# Designing a minibinder against PurS

The target was the phosphoribosylformylglycinamidine synthase subunit PurS from Propionibacteriaceae.

Target sequence: MGFFSRSKSNKSADNNKSSQQEQVAPGQVSETDRAKRVVVNVMPKPEILDPQGKAVSASLRRLGYEGLSVRQGKRFEIEVEGEITDERLEQIRHAAETLLANTVIEKFDVTVEMA

Starting binder: SLVEEARKLMKQHVDVIAEALENPNFDADEYIEENLRLIRKFLEAAEAGDDEEAYELMEKANEAYMRFKIGLAAAQ

Computed backbone of the complex, before any changes:
């Protein structure tokens, strides 16, 4: 999964019945449109202790699993109506910075993924 | 240290409380009580050296802080 070289050159043309450019309500979604979403991953900063990860790490050690260190985070999967534009990504990045992560103790990244 | 992290989070809690109290359309009372209770418990555990409890309280305090921020933003 470390290689996403997706080529999306295909036009989705399976909307003979609804040949509209301006669907107000959610219309037929092309297979490529349904396959995309924005993901925000939030992790504790490296210098900030992660209580859930630390608890899991300690439990694994007590159970005999050695040499493992665990850190836990949050994943937000965000469906976007319409095209995922740079402007939309900037809006989502702002929401992540203000509402999804506490940037004093957490860091985040924003990516686009195939579903 | 955990005490230093507790003080950083305390400042955040104080700041969001101050912002909320300036918003007449936002009923902040239960948010403020929950947030202050959790952050005080976190600081107490950190100062006592009860690391396991302190880590759990830090997570709970952060969750309450994030809920408070979301609630305040929705009241705009």
């Amino acid at each position: 999964m470390g290689f996403f070289s997706r080529s999306k050159s295909n036009k989705s043309a399976d909307n003979n019945k609804s040949s509209q450019q301006e669907q107000v309500a959610p219309g037929q979604v092309s297979e490529t449109d349904r396959a995309k979403r924005v993901v925000v991953n939030v992790m504790p900063k490296p210098e900030i202790l992660d209580p859930q990860g630390k608890a899991v790490s300690a439990s694994l050690r007590r159970l005999g699993y050695e040499g493992l260190s665990v850190r836990q985070g949050k994943r937000f999967e965000i469906e976007v109506e319409g095209e995922i534009t740079d402007e939309r990504l900037e809006q989502i990045r702002h929401a992540a910075e203000t509402l999804l992560a506490n940037t004093v103790i957490e860091k985040f990244d924003v990516t686009v993924e195939m579903a | 240290s955990l005490v230093e992290e507790a003080r950083k989070l305390m400042k955040q809690h104080v700041d969001v409380i101050a912002e909320a109290l300036e918003n007449p359309n936002f009923d902040a009372d239960e948010y403020i009580e929950e947030n202050l209770r959790l952050i005080r418990k976190f600081l107490e555990a950190a100062e006592a050296g009860d690391d396991e409890e302190a880590y759990e309280l830090m997570e709970k305090a952060n969750e309450a802080y994030m809920r408070f921020k979301i609630g305040l933003a929705a009241a705009q």

All structures and effects described here were computed, with each outcome resting on a model's rating of the interface and none on measurement.

## Helix 3 and the surface around Pro51

The first mutant was E59F+A61S. On the binder's helix 3, Glu59 rested against the target's Pro51, while Ala61 made no lasting contact. With these substitutions, the design became a tighter predicted binder and took over as the incumbent. Phe59 reached the target's Pro44, Ile48, Pro51 and Ile105, although binder residues 9, 12 and 65 lost some packing. Ser61 stayed off the target, so an aromatic ring covering a nonpolar patch was the likelier cause.

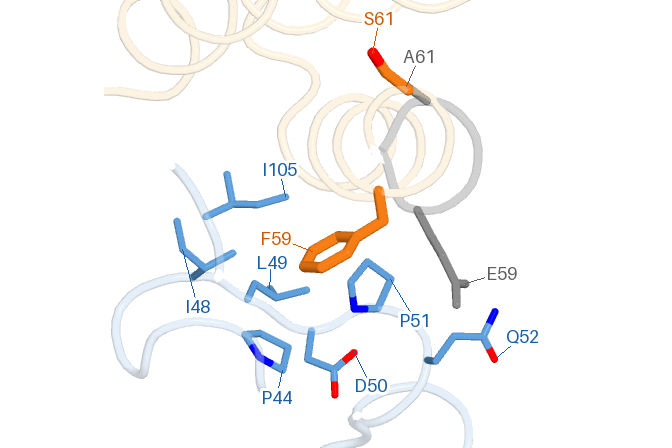
E59F+A61S near target Pro44, Ile48, Pro51 and Ile105, with old side chains gray, new ones orange and target residues blue. Here and below, any dashes link polar atoms that lie close in one sampled model; the text counts only contacts that most of the models share.

Q12N+F59K shortened the binder's Gln12, which hydrogen-bonded to the target's Asn102, and replaced the new ring. In a phrase, the prediction was much worse. The model could not place the binder reliably. A charge on the nonpolar patch and a shorter amide were both plausible causes.

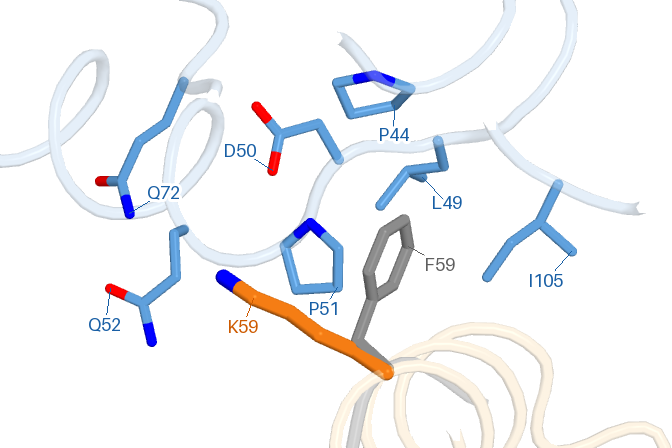
F59K laid onto the earlier design's pose, near target Pro44, Pro51 and Ile105.

In M58I+K69R, the binder's Met58 had touched the target's Ile105, and Lys69 had bonded to the backbone of target Thr98 while leaning on Leu99. Predicted binding resembled that of the incumbent, which stayed in place. Ile58 still met Ile105, and Arg69 kept the backbone bond while packing against Thr98. Each replacement apparently did its predecessor's job.

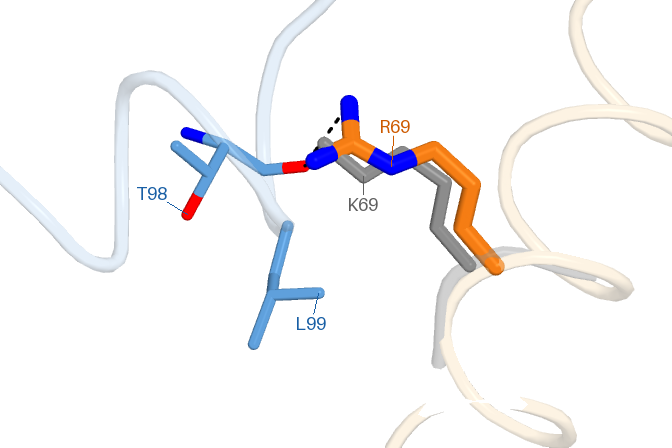
K69R beside target Thr98 and Leu99.

K8I+F59Y+N62T+Y65H altered Phe59 and three other binder residues: Lys8 lay against the target's Val104, Asn62 bonded to target Asn102 and touched Ile105, and Tyr65 grazed Asn102. The computed effect on binding was a large reduction. No trustworthy complex emerged. Losing the Asn62 amide or adding a hydroxyl to the ring may have mattered, but the substitutions could not be separated.

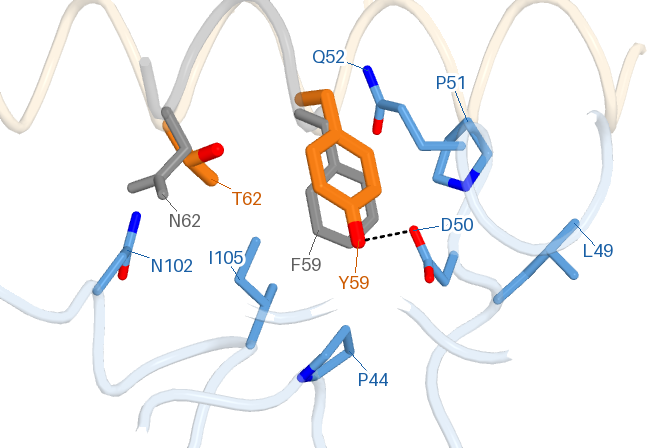
F59Y and N62T near target Pro44, Pro51, Asn102 and Ile105.

## The edges of the interface

L9H+E52F+K69E+A73R replaced the binder's Leu9, next to target Val104; Glu52, in a salt bridge with target Lys54; Lys69, bonded to the Thr98 backbone; and Ala73, which brushed target Leu99. The mutant was a far weaker predicted binder, and its placement was uncertain. Glutamate cannot donate a hydrogen bond as lysine does, and phenylalanine cannot form a salt bridge, so either loss could have contributed.

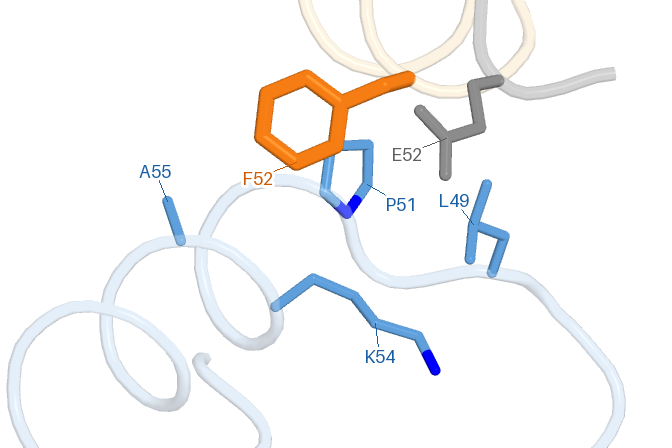
E52F near target Leu49, Pro51 and Lys54.

E5M changed a glutamate on the binder's helix 1 that only skimmed the target's Val104 and Ile105. In a word, the forecast was worse. Met5 settled against Ile105, so the contacts did not explain the decline. Simply adding a nonpolar chain here seemed insufficient.

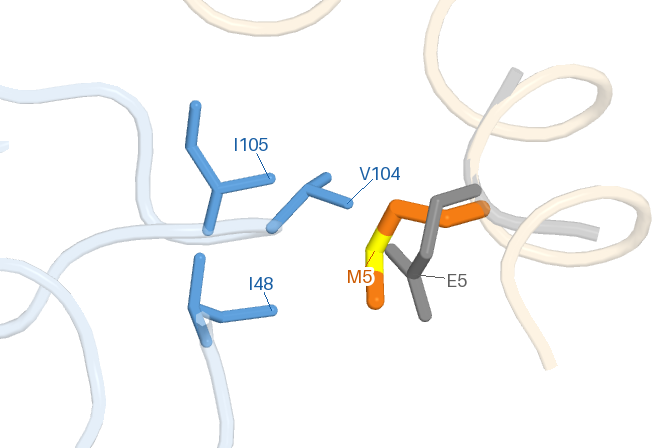
E5M near target Ile48, Val104 and Ile105.

E56R reversed the charge of the binder's Glu56, which lay against the target's Pro51. Predicted binding trailed far behind that of the incumbent, and the model found no dependable arrangement. One proline contact hardly explained so large an effect, though repulsion from the target's Lys54 was conceivable.

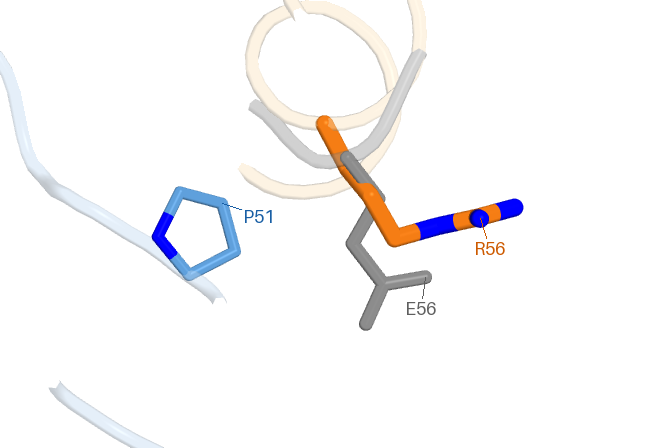
E56R laid onto the earlier design's pose, beside target Pro51.

E5Y returned to the binder's Glu5 and its light contact with target Val104 and Ile105. The computed effect was an improvement, and this mutant became the incumbent. Tyr5 covered the target's Ile48, Val104 and Ile105 and hydrogen-bonded to its Glu47, while the binder's Met58 gained contact with Ile48. The broad ring probably spanned a surface that methionine had reached only in part.

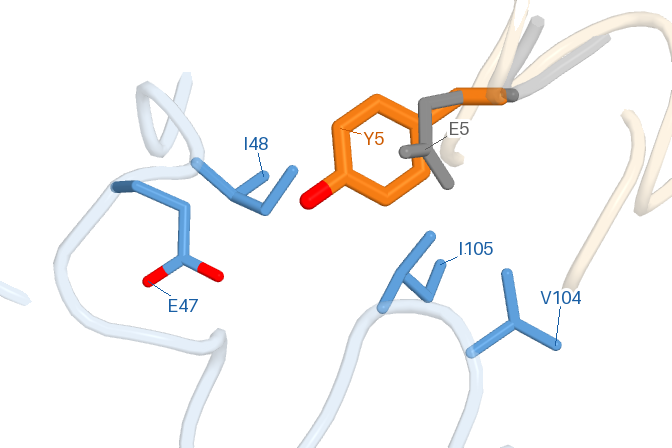
E5Y among target Glu47, Ile48, Val104 and Ile105.

## Position 66 and the target's Leu99 and Leu100

M66Q replaced the binder's Met66, which lay across the target's Leu99, Leu100, Ala101 and Asn102. The design became a weaker predicted binder. Gln66 made only glancing contact with the two leucines. Because glutamine is close to methionine in size, its polarity was the likely problem.

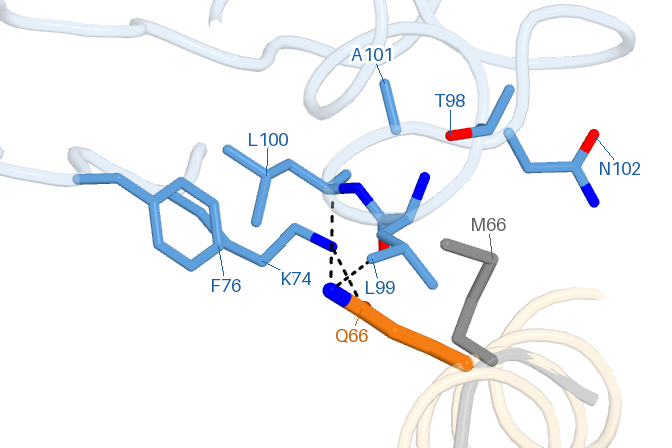
M66Q near target Leu99, Leu100, Ala101 and Asn102.

V14L+E30D+K41R+M66F changed the same methionine and three binder residues with no stable target contact. In a word, the prediction was better, and all four substitutions were carried forward. Phe66 only brushed the two leucines, but the binder's Asn62 gained a hydrogen bond to target Glu106, and Lys69 gained contact with Leu99. The other three positions stayed off the target. A small shift in fit may have helped, though no single substitution could be credited.

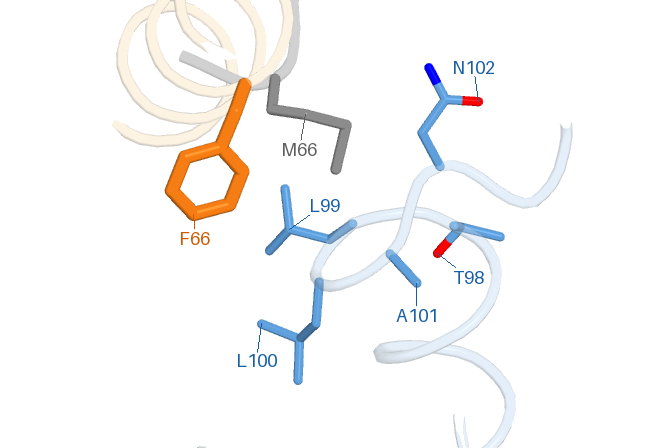
M66F near target Leu99, Leu100, Ala101 and Asn102.

Y5E+F66N removed two binder rings: Tyr5, with its nonpolar contacts and bond to target Glu47, and Phe66, at the edge of the target leucines. Predicted binding fell far short of the incumbent's, with no reliable docking. The mutant undid an earlier gain and again put an amide at position 66, so both substitutions probably hurt.

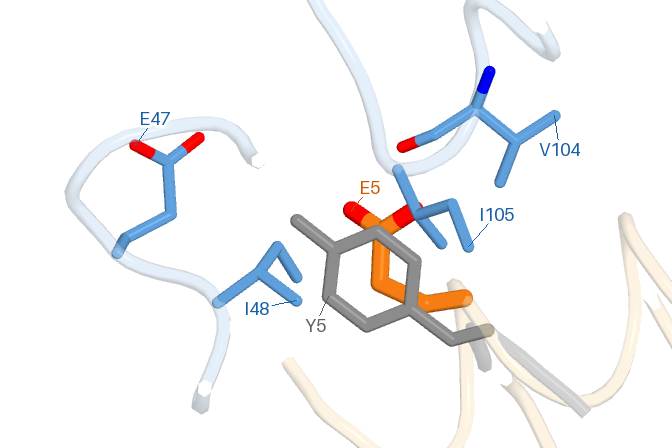
Y5E near target Glu47, Ile48, Val104 and Ile105.

## Helix 1 and the loop around Val104

In K8T+D29R, the binder's Lys8 had rested on the target's Val104, while Asp29 on helix 2 had no persistent contact. The modelled effect on binding was an improvement, making this the incumbent. Thr8 still met Val104, Arg29 stayed off the target, and the bond from Asn62 to target Glu106 disappeared. These contacts did not account for the gain.

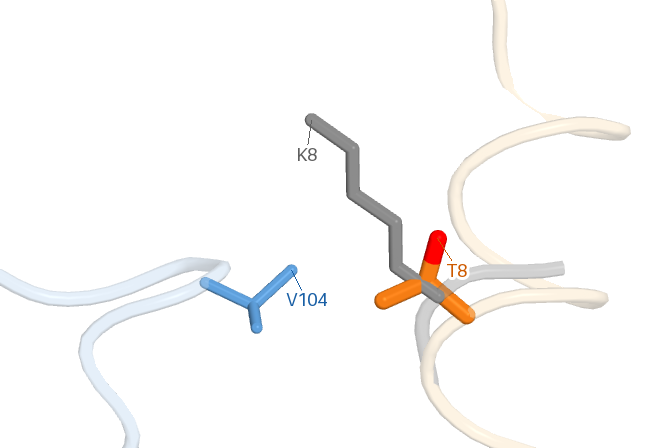
K8T beside target Val104.

Q12N+F59Y revisited the binder's Gln12, bonded to target Asn102, and Phe59, now against target Pro44, Ile48 and Pro51. The result was a much weaker predicted binder. Asn12 lost the bond and only grazed Asn102 and Val104, while Tyr59 traded the nonpolar patch for the target's Gln52. The binder's Asn62 and Tyr65 regained contacts with target Glu106 and Asn102, respectively, without making up the loss. Asparagine was probably too short, and the tyrosine hydroxyl may have been unsuited to burial, but neither was tried alone.

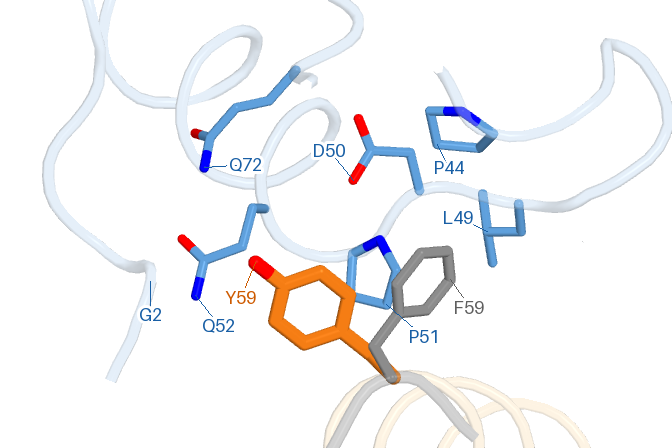
F59Y near target Pro44, Pro51 and Gln52.

Y5L+R40N replaced the binder's Tyr5, which still covered target Ile48, Val104 and Ile105, and Arg40, which had no regular contact. Summed up, the prediction was worse. Leu5 reached only Ile105 and Asn40 stayed off the target, although Asn62 again bonded to target Glu106. As with methionine, an aliphatic chain at position 5 seemed to cover too little surface.

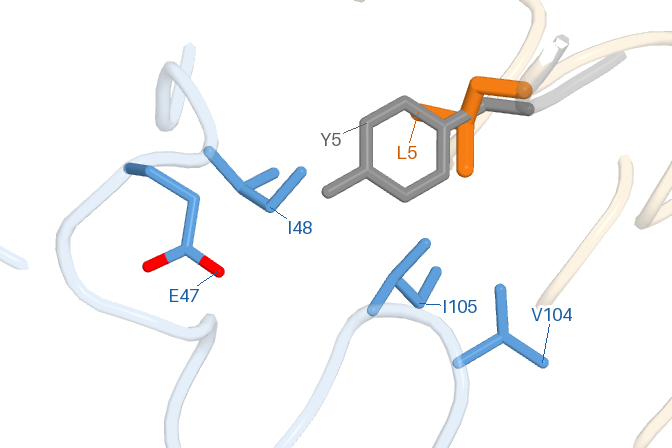
Y5L near target Ile48, Val104 and Ile105.

## Along the face of helix 3

E56F+M58G+Y65F+F66Y changed the binder's Glu56, against target Pro51; Met58, against Ile48 and Ile105; Tyr65, just reaching Asn102; and Phe66, by now against the target's Phe76. Predicted binding lagged far behind the incumbent's, and the model could not settle on a complex. Glycine removes side-chain packing and tends to destabilize helices, which made it one suspect among the four.

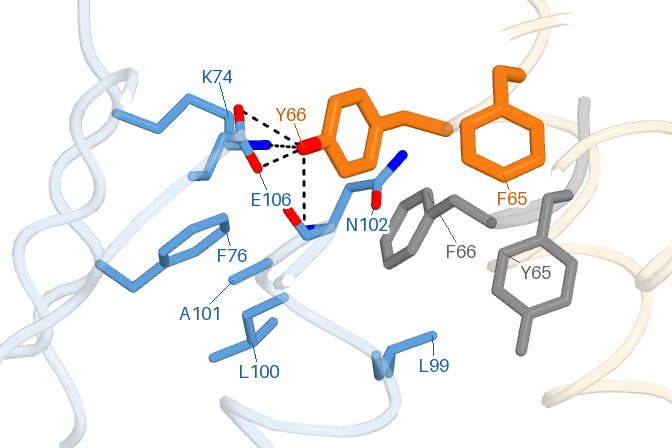
F66Y and Y65F near target Phe76, Leu100 and Asn102.

T8A+Y55M+K69R+I70L altered the binder's Thr8, on target Val104; Tyr55, on Ile48 and Leu49; Lys69, at Thr98 and Leu99; and Ile70, on Leu99. The computed effect was a large reduction. Ala8 scarcely reached Val104, Met55 kept only Leu49, Arg69 kept only its backbone bond, and Leu70 still met Leu99. The binder's Glu56 lost Pro51, while Tyr5 regained its bond to target Glu47. Several small packing losses probably added up.

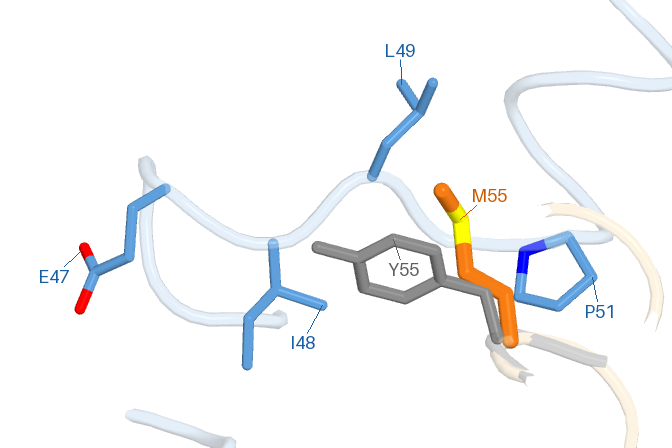
Y55M near target Ile48, Leu49 and Pro51.

## What this target wants from a binder

The best design combined E59F+A61S, E5Y, V14L+E30D+K41R+M66F and K8T+D29R. It had a confidently modelled interface and was predicted to bind far better than the starting design.

Final binder: SLVEYARTLMKQHLDVIAEALENPNFDARDYIEENLRLIRRFLEAAEAGDDEEAYELMFKSNEAYFRFKIGLAAAQ

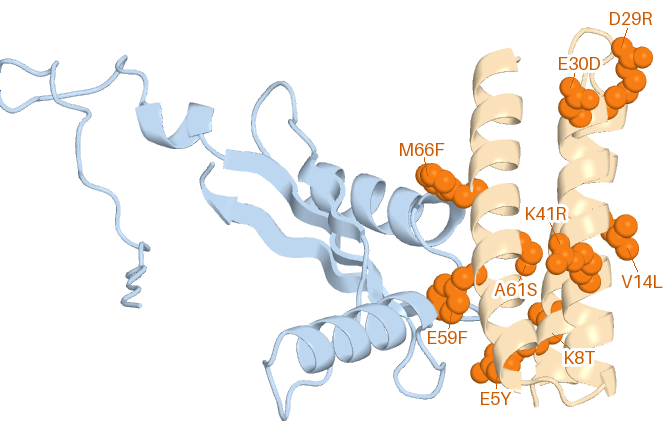
The whole final complex, with the target pale blue, the binder pale orange and side chains that differ from the start as orange spheres.

The predictions favored broad, mostly aromatic cover of the target's nonpolar loop surface. Tyr5 on the binder, the only gain isolated by a single substitution, spanned target Ile48, Val104 and Ile105, while Phe59 covered Pro44, Ile48 and Pro51. The binder's Tyr55 and Met58 filled in around target Ile48, and Thr8 and Leu9 met Val104. Further along helix 3, the favored design kept nonpolar side chains at 66 and 70, against target Phe76 and Leu99.

It also retained a few polar anchors: binder amides at 12 and 62 bonded to the target's Asn102, and a donor at 69 bonded to its Thr98 backbone.

The clearest things to avoid, by these predictions, were arginine at binder position 56, glutamine at 66 and methionine at 5. Leucine at 5, asparagine at 12, lysine or tyrosine at 59 and glutamate at 69 also appeared only in poorer designs, but always alongside other substitutions, so those warnings were less certain.